# A minibinder against the LexA repressor

The target was the LexA repressor.

Target sequence: MQNPQMIASRIKQLAKDNNISIGRLCKECGLGVNYINQMSNKTSVSREKIEIIANYFSVSVEYLLGEPQNNNQMIELPILGEVSAGYGKYADNEIIGTQCVPLNWLSGNEPHVLLRVKGDSMIPKFEEGDLALVRYQQSVDSGSYAVALIDDDNGVIKRVMYGANWIELQSLNPMYSPRRFEGEDVTRVRIFGLVRKIIKDTDTH

Starting minibinder: SFASAVALAYYVVHVLASFVGGSPRRRRRAVRLVREAIDVLEEEARRQGDEEVREYLRNLVNYLKQFLRDNGLWEEFLRSR

Predicted starting complex, target first:
């Protein structure tokens, strides 16, 4: 059993990551408004109440308690052939397959998908046929690899750089020029998600 | 299918991020889309035999609910039941 101070710290971090106040968390979980703040003064914590909080954040009780999780479970993620800005009811038409990946690759609560890389604009890092693990995010840090859409066109993987009033989409292949969007044109670019991993299948020619 | 439910969750948050802060009509549409996605995810979770896979789908449901909270749509979601 982890000490209550560490459990409270994890709960506070989860609340921060989910943009919810401790007060609202306590109210929605049916806890006293000071329950979390007073937890570090206790010698033990109720497992029943930890279960309620875990369910609220959709994490395991073991995660909150700081116990090792069984992270060997595999999960089947969809592979998308294209990314569009379009309405979600067409999602089935964009799935070209599935790939089993370890569940522990999907850290955080954000949805993840796989995207099949097309073309050669990001060689040598991304090659055609590679699978990119994409986590939903509306923005990424400067220098990150992301899936970006321009003017509701199909999404492409680029390196993203920022300035005060511009965004630049860079190809790693020097045959392709960077594209910079300034001022009002910045709104033409939408981020679909952060590229976190690349999966290569070396069994193919 | 499972892959369809996961892809739907992803696309719903992506599409809704572009509509948040819009007109009351866009806000109502956003809430309806999230409710529809939650229904699909919960139905798929009932079909899964593996508890860790069911928990993953429930985690996506809770992410969608948190997305509503983060974008000021939670009270409207509750009223629309």

All structures and effects on binding described here came from computation rather than measurement, and only experiments could confirm them.

## Helix 1 along the target's strands and loops

The first trial, A7I, was predicted to destabilize the complex severely. A7, in the binder's first helix, had rested against target P78 and I95, and with isoleucine there the binder had no reliable docked position. Isoleucine suits nonpolar neighbors chemically, but it branches close to the backbone and needs much more room than a methyl group, so crowding was a plausible cause. The starting sequence remained the working design.

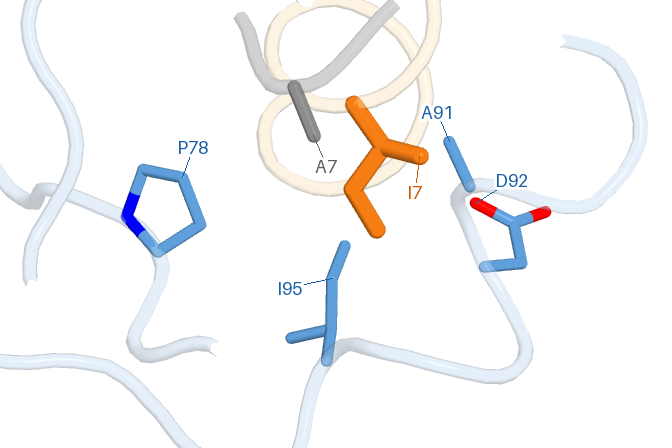
A7I laid onto the earlier design's pose near target P78, A91, D92 and I95, with the old side chain gray, the new one orange and target residues blue. Only one of the repeated predictions is pictured each time, with dashes for its possible hydrogen bonds; the text counts only contacts that most of the models share.

V15W, farther along the same helix, left the predicted stability of the complex essentially unchanged. The valine had only grazed target A85, G86, Y87 and R190. Tryptophan lay against G86 and Y87, and binder Y11 gained a hydrogen bond to the backbone of target S84. This loop apparently had room for a large ring but offered little in return, and V15 was kept.

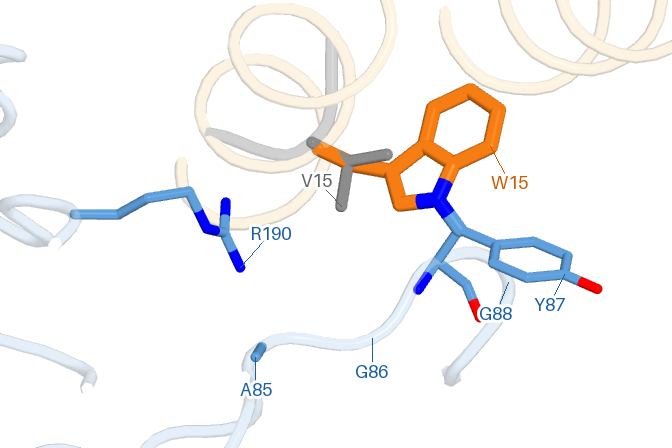
V15W beside target A85, G86, Y87, G88 and R190.

With A3D, the complex was predicted to be strongly destabilized. A3 had sat against target P78 near the start of helix 1, and the aspartate variant found no dependable binding arrangement. A carboxylate pressed against a proline ring would give up water without gaining a polar partner, and nearby target E76 may have added repulsion. The replacement was discarded.

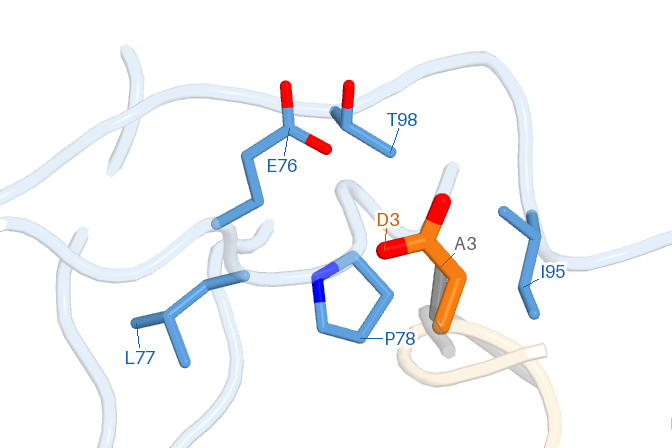
A3D near target E76, L77, P78, I95 and T98.

A3V was also predicted to destabilize the complex, though less drastically. Valine kept the contact with target P78 and reached T98. Elsewhere, binder Y11 and F19 met target Y90 and Y87, respectively, while binder H14 lost its packing against target Y136. Since even an uncharged replacement fared worse, size probably mattered here too, with the extra bulk perhaps shifting the helix. Alanine stayed.

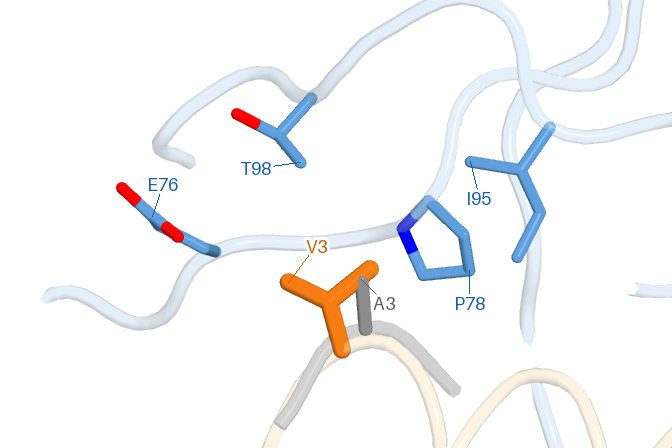
A3V near target E76, P78, I95 and T98.

## Helices 3 and 2 and their neighboring loops

The trial of N59E made no appreciable difference to the predicted stability of the complex. N59, in helix 3, had brushed target S58 and V59, and glutamate made only a glancing contact with target N109. Binder Y11 gained a hydrogen bond to the backbone of target E82, while binder Y56 lost contact with target I75. One loosely engaged polar residue seemed about as useful as another, and the working design did not change.

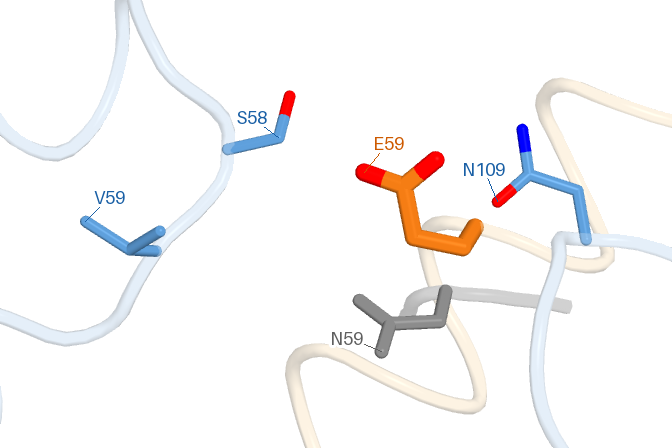
N59E with target S58, V59 and N109.

N59M, at the same site, was predicted to destabilize the complex greatly. Methionine packed against target N109, a closer contact than the asparagine had made with its neighbors. The contacts did not explain so large a loss, although a side chain with little capacity for hydrogen bonding may have been a poor match for this polar loop. It was not carried forward.

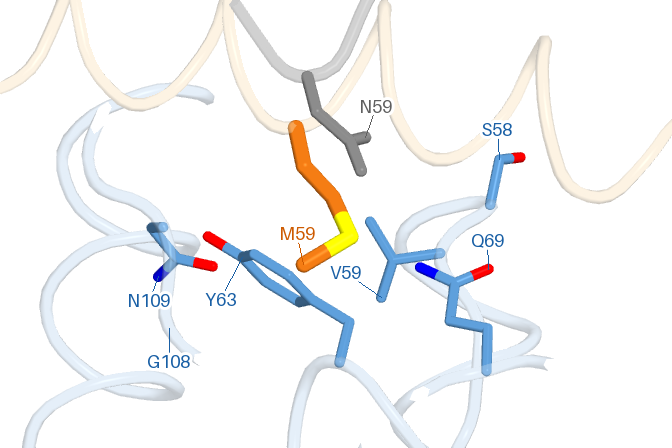
N59M among target S58, V59, Y63, Q69, G108 and N109.

In helix 2, L33I was predicted to destabilize the complex. Leucine had packed against target Y87, whereas isoleucine made no lasting contact with the target. Binder F19 now touched Y87, but binder Y10 and A17 were affected too: the former lost a hydrogen bond to the backbone of target Y136, and the latter its contact with target Q138. The hydrogen bond from the backbone of binder V13 to Y136 also disappeared. Moving a branch point had apparently disturbed the seating of the neighboring helix, and L33 was retained.

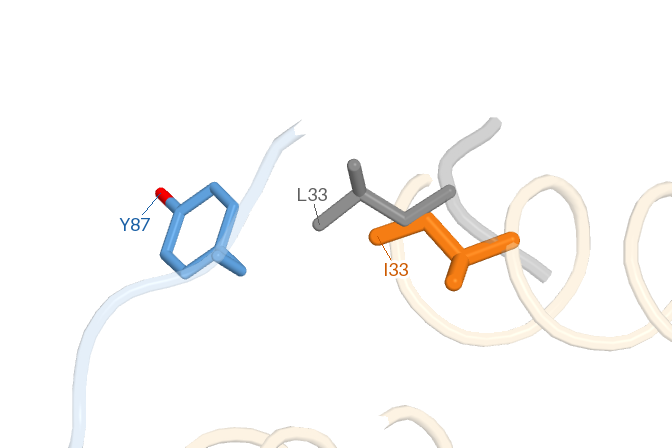
L33I next to target Y87.

## The surfaces around target P78 and P111

L8R/L60F/R69M was predicted to destabilize the complex sharply. L8 in helix 1 had made no regular target contact, and arginine there formed a salt bridge with target D92. In helix 3, phenylalanine at 60 lay against target P111 as leucine had, and position 69 stayed clear of the target in both forms. Binder H14 lost its packing on target Y136. No single replacement could be blamed, but the new salt bridge was evidently not enough to offset the cost, and all three were dropped.

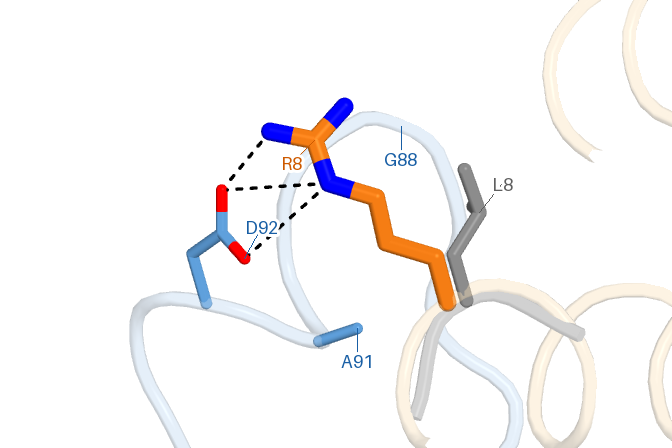
L8R near target G88, A91 and D92.

V6I was predicted to stabilize the complex. Both valine and isoleucine packed against target P78, and in the variant binder L8 and F19 also met target Y90 and Y87, respectively. Isoleucine preserves the branching of valine and adds one carbon, which may have filled the space beside the proline more completely. Position 6 thus seemed to have room that positions 3 and 7 lacked. This variant became the working design.

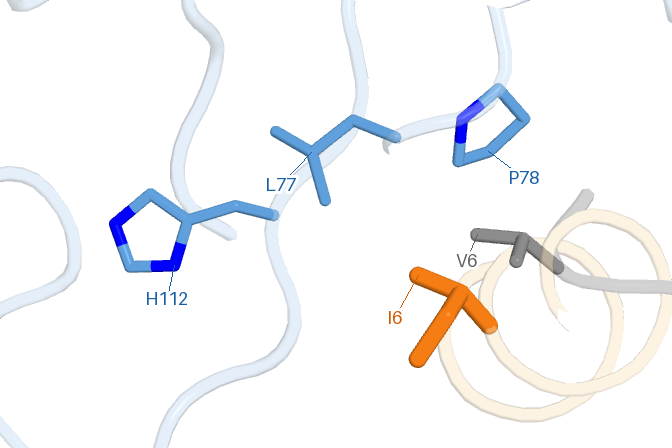
V6I with target L77, P78 and H112.

Added to that design, V13A/N59R/Y63F was predicted to stabilize the complex further. Alanine at 13 kept both the packing against target Y136 and the backbone hydrogen bond to it. Phenylalanine at 63 covered target N109, E110, P111 and Y136 just as tyrosine had, suggesting that the hydroxyl was dispensable.

The visible change was at 59, where asparagine had only skimmed target N109. Arginine packed against target S58 and N109, bonded to S58 through its own backbone, and formed hydrogen bonds to the backbone of target L106 and G108. A long side chain tipped with hydrogen-bond donors suits a loop's exposed carbonyls, something neither glutamate nor methionine could offer. That made R59 a likely contributor, though it was never tried alone. All three replacements entered the working design.

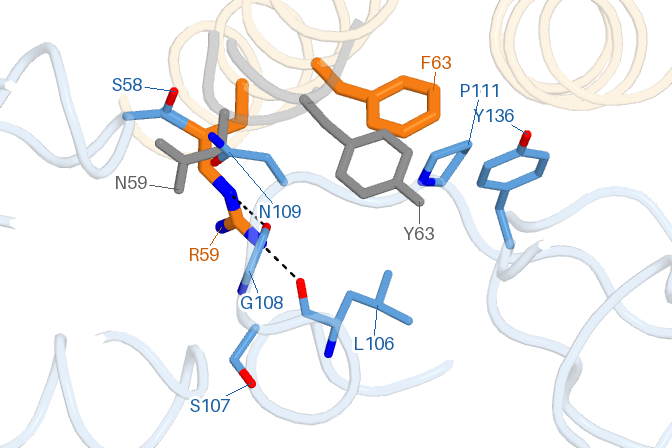
Y63F and N59R with target S58, L106, S107, G108, N109, P111 and Y136.

## The aromatic side chains of helices 1 and 3

Y10A was predicted to destabilize the complex relative to this new working design. Y10 had lain among target P111, H112, V113, V134, R135, Y136 and F192, forming hydrogen bonds to the backbone of R135, Y136 and F192. Alanine touched only P111. Binder A9 picked up contact with P111, and binder H14 with target Y136 and L149, but these apparently could not replace a ring that filled the pocket and satisfied its polar backbone. The tyrosine was kept.

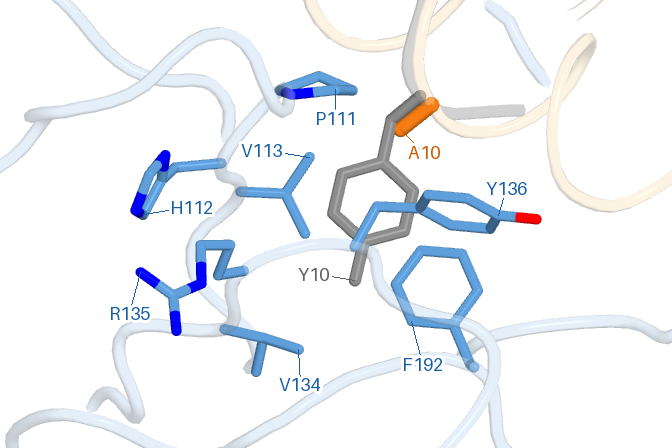
Y10A among target P111, H112, V113, V134, R135, Y136 and F192.

For E55V/F63W/F67L, all in helix 3, the predicted stability of the complex held roughly level. Valine at 55 packed against target V59 and S60, which glutamate had only brushed. Tryptophan at 63 met the same target residues as phenylalanine, and leucine at 67 gave up faint contacts with target Y136 and Q138. Binder R58 reached target N55, while binder Y10 lost touch with target V134. The effects may have been small or may have cancelled, and the set was not adopted.

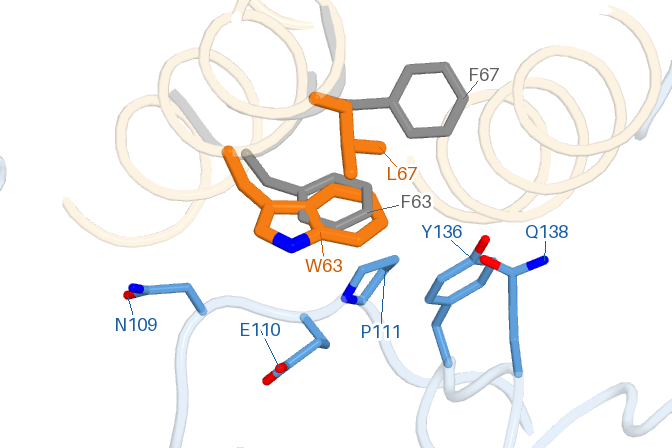
F63W and F67L near target N109, E110, P111, Y136 and Q138.

A large destabilization of the complex was predicted for Y11K/L33W/Y56K. Binder Y11 had packed against target L80, A91 and F192 and formed hydrogen bonds to E94 and the backbone of E82. Binder L33 had touched target Y87, and binder Y56 had covered target I75, L103 and L106. The variant could not be placed on the target with any assurance. Putting charged lysines on two largely nonpolar patches was a likely cause, although the bulky tryptophan could also have contributed. The working design stood.

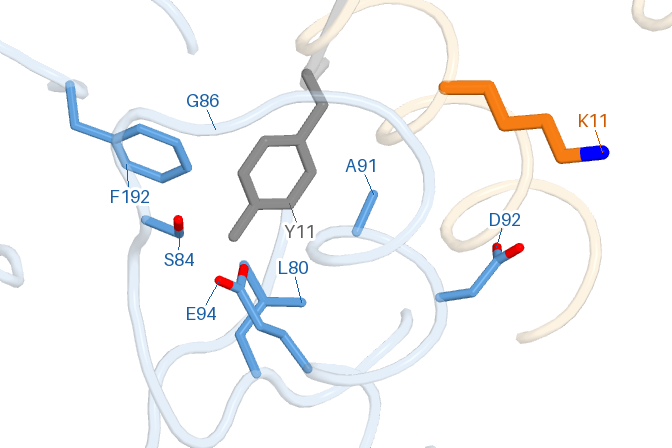
Y11K laid onto the earlier design's pose near target L80, S84, G86, A91, D92, E94 and F192.

L8R/Y10L/F67W was predicted to destabilize the complex heavily. Position 8 exchanged a light touch on target Y87 for equally light ones on Y90, A91 and D92, this time without a salt bridge. Leucine at 10 still packed against target P111, V113, Y136 and F192, but lost the tyrosine's other contacts and its hydrogen bonds. Tryptophan at 67 did not engage the target, and binder H14 gained a hydrogen bond to the backbone of target S84. The result agreed with Y10A in suggesting a need for tyrosine, yet L8R had now appeared in two poor variants and could have shared responsibility. None of these replacements was kept.

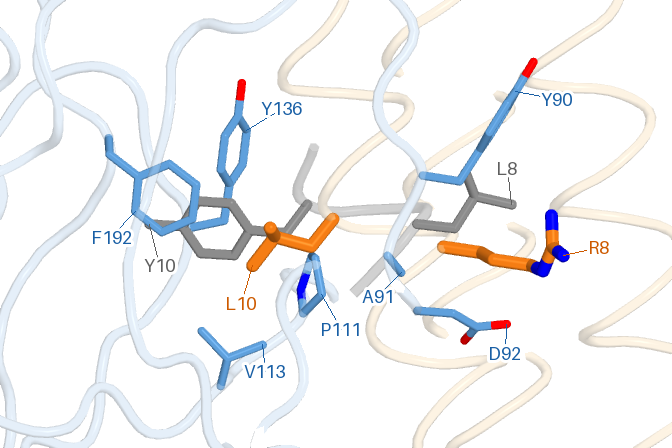
Y10L and L8R with target Y90, A91, D92, P111, V113, Y136 and F192.

A7E/A13G/F63W was predicted to destabilize the complex. Glutamate at 7 kept alanine's contacts with target P78 and I95 and extended to L80 and A91, but brought its charge close to the like charge of target E94. Glycine at 13 retained the backbone hydrogen bond to target Y136 while losing the packing, and tryptophan at 63 again kept the same neighbors. Binder H14 gained packing on Y136 and a hydrogen bond to the backbone of target F192. Charge repulsion, crowding at 7 and glycine's low helix propensity were all plausible costs that this trial could not separate. The variant was set aside.

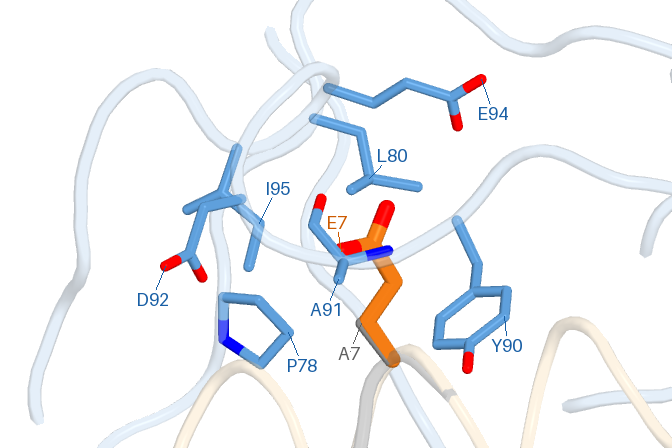
A7E among target P78, L80, Y90, A91, D92, E94 and I95.

## The interface as a whole

The best design carried V6I/V13A/N59R/Y63F. It had a confidently modelled interface and was predicted to form a much more stable complex than the starting minibinder.

Final sequence: SFASAIALAYYVAHVLASFVGGSPRRRRRAVRLVREAIDVLEEEARRQGDEEVREYLRRLVNFLKQFLRDNGLWEEFLRSR

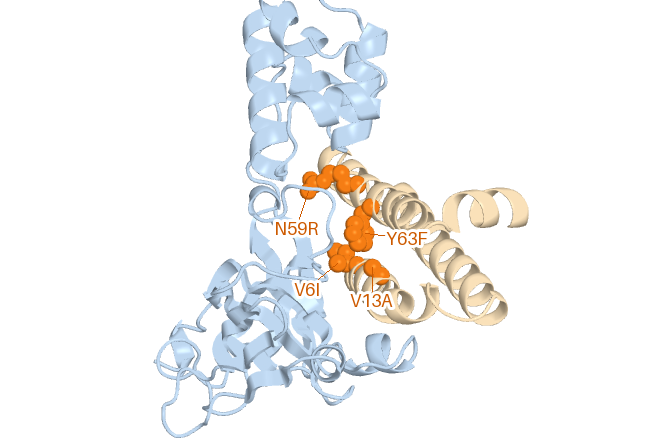
The whole final complex, with the target pale blue, the binder pale orange and the side chains that differ from the start shown as orange spheres.

The predictions favored a binder whose first helix fitted closely around target P78, with small alanines at 3 and 7 and the slightly larger isoleucine at 6. They favored tyrosine at 10, which both filled the pocket by target Y136 and F192 and bonded to its backbone. Alanine sufficed at 13, and leucine was preferred to isoleucine at 33, against target Y87. Binder Y11 and Y56 covered nonpolar patches and appeared worth preserving, although they were only replaced together. In helix 3, the favored combination had arginine at 59 bonding to the backbone of target L106 and G108, with leucine at 60 and an aromatic ring at 63 against target P111.

The predictions argued against added bulk or negative charge at 3 and 7, methionine at 59 and loss of the tyrosine at 10. Evidence from combined replacements also cautioned against arginine at 8 and lysines at 11 and 56. Extra contacts alone did not assure a gain, since several variants made new ones and were still predicted to bind less well.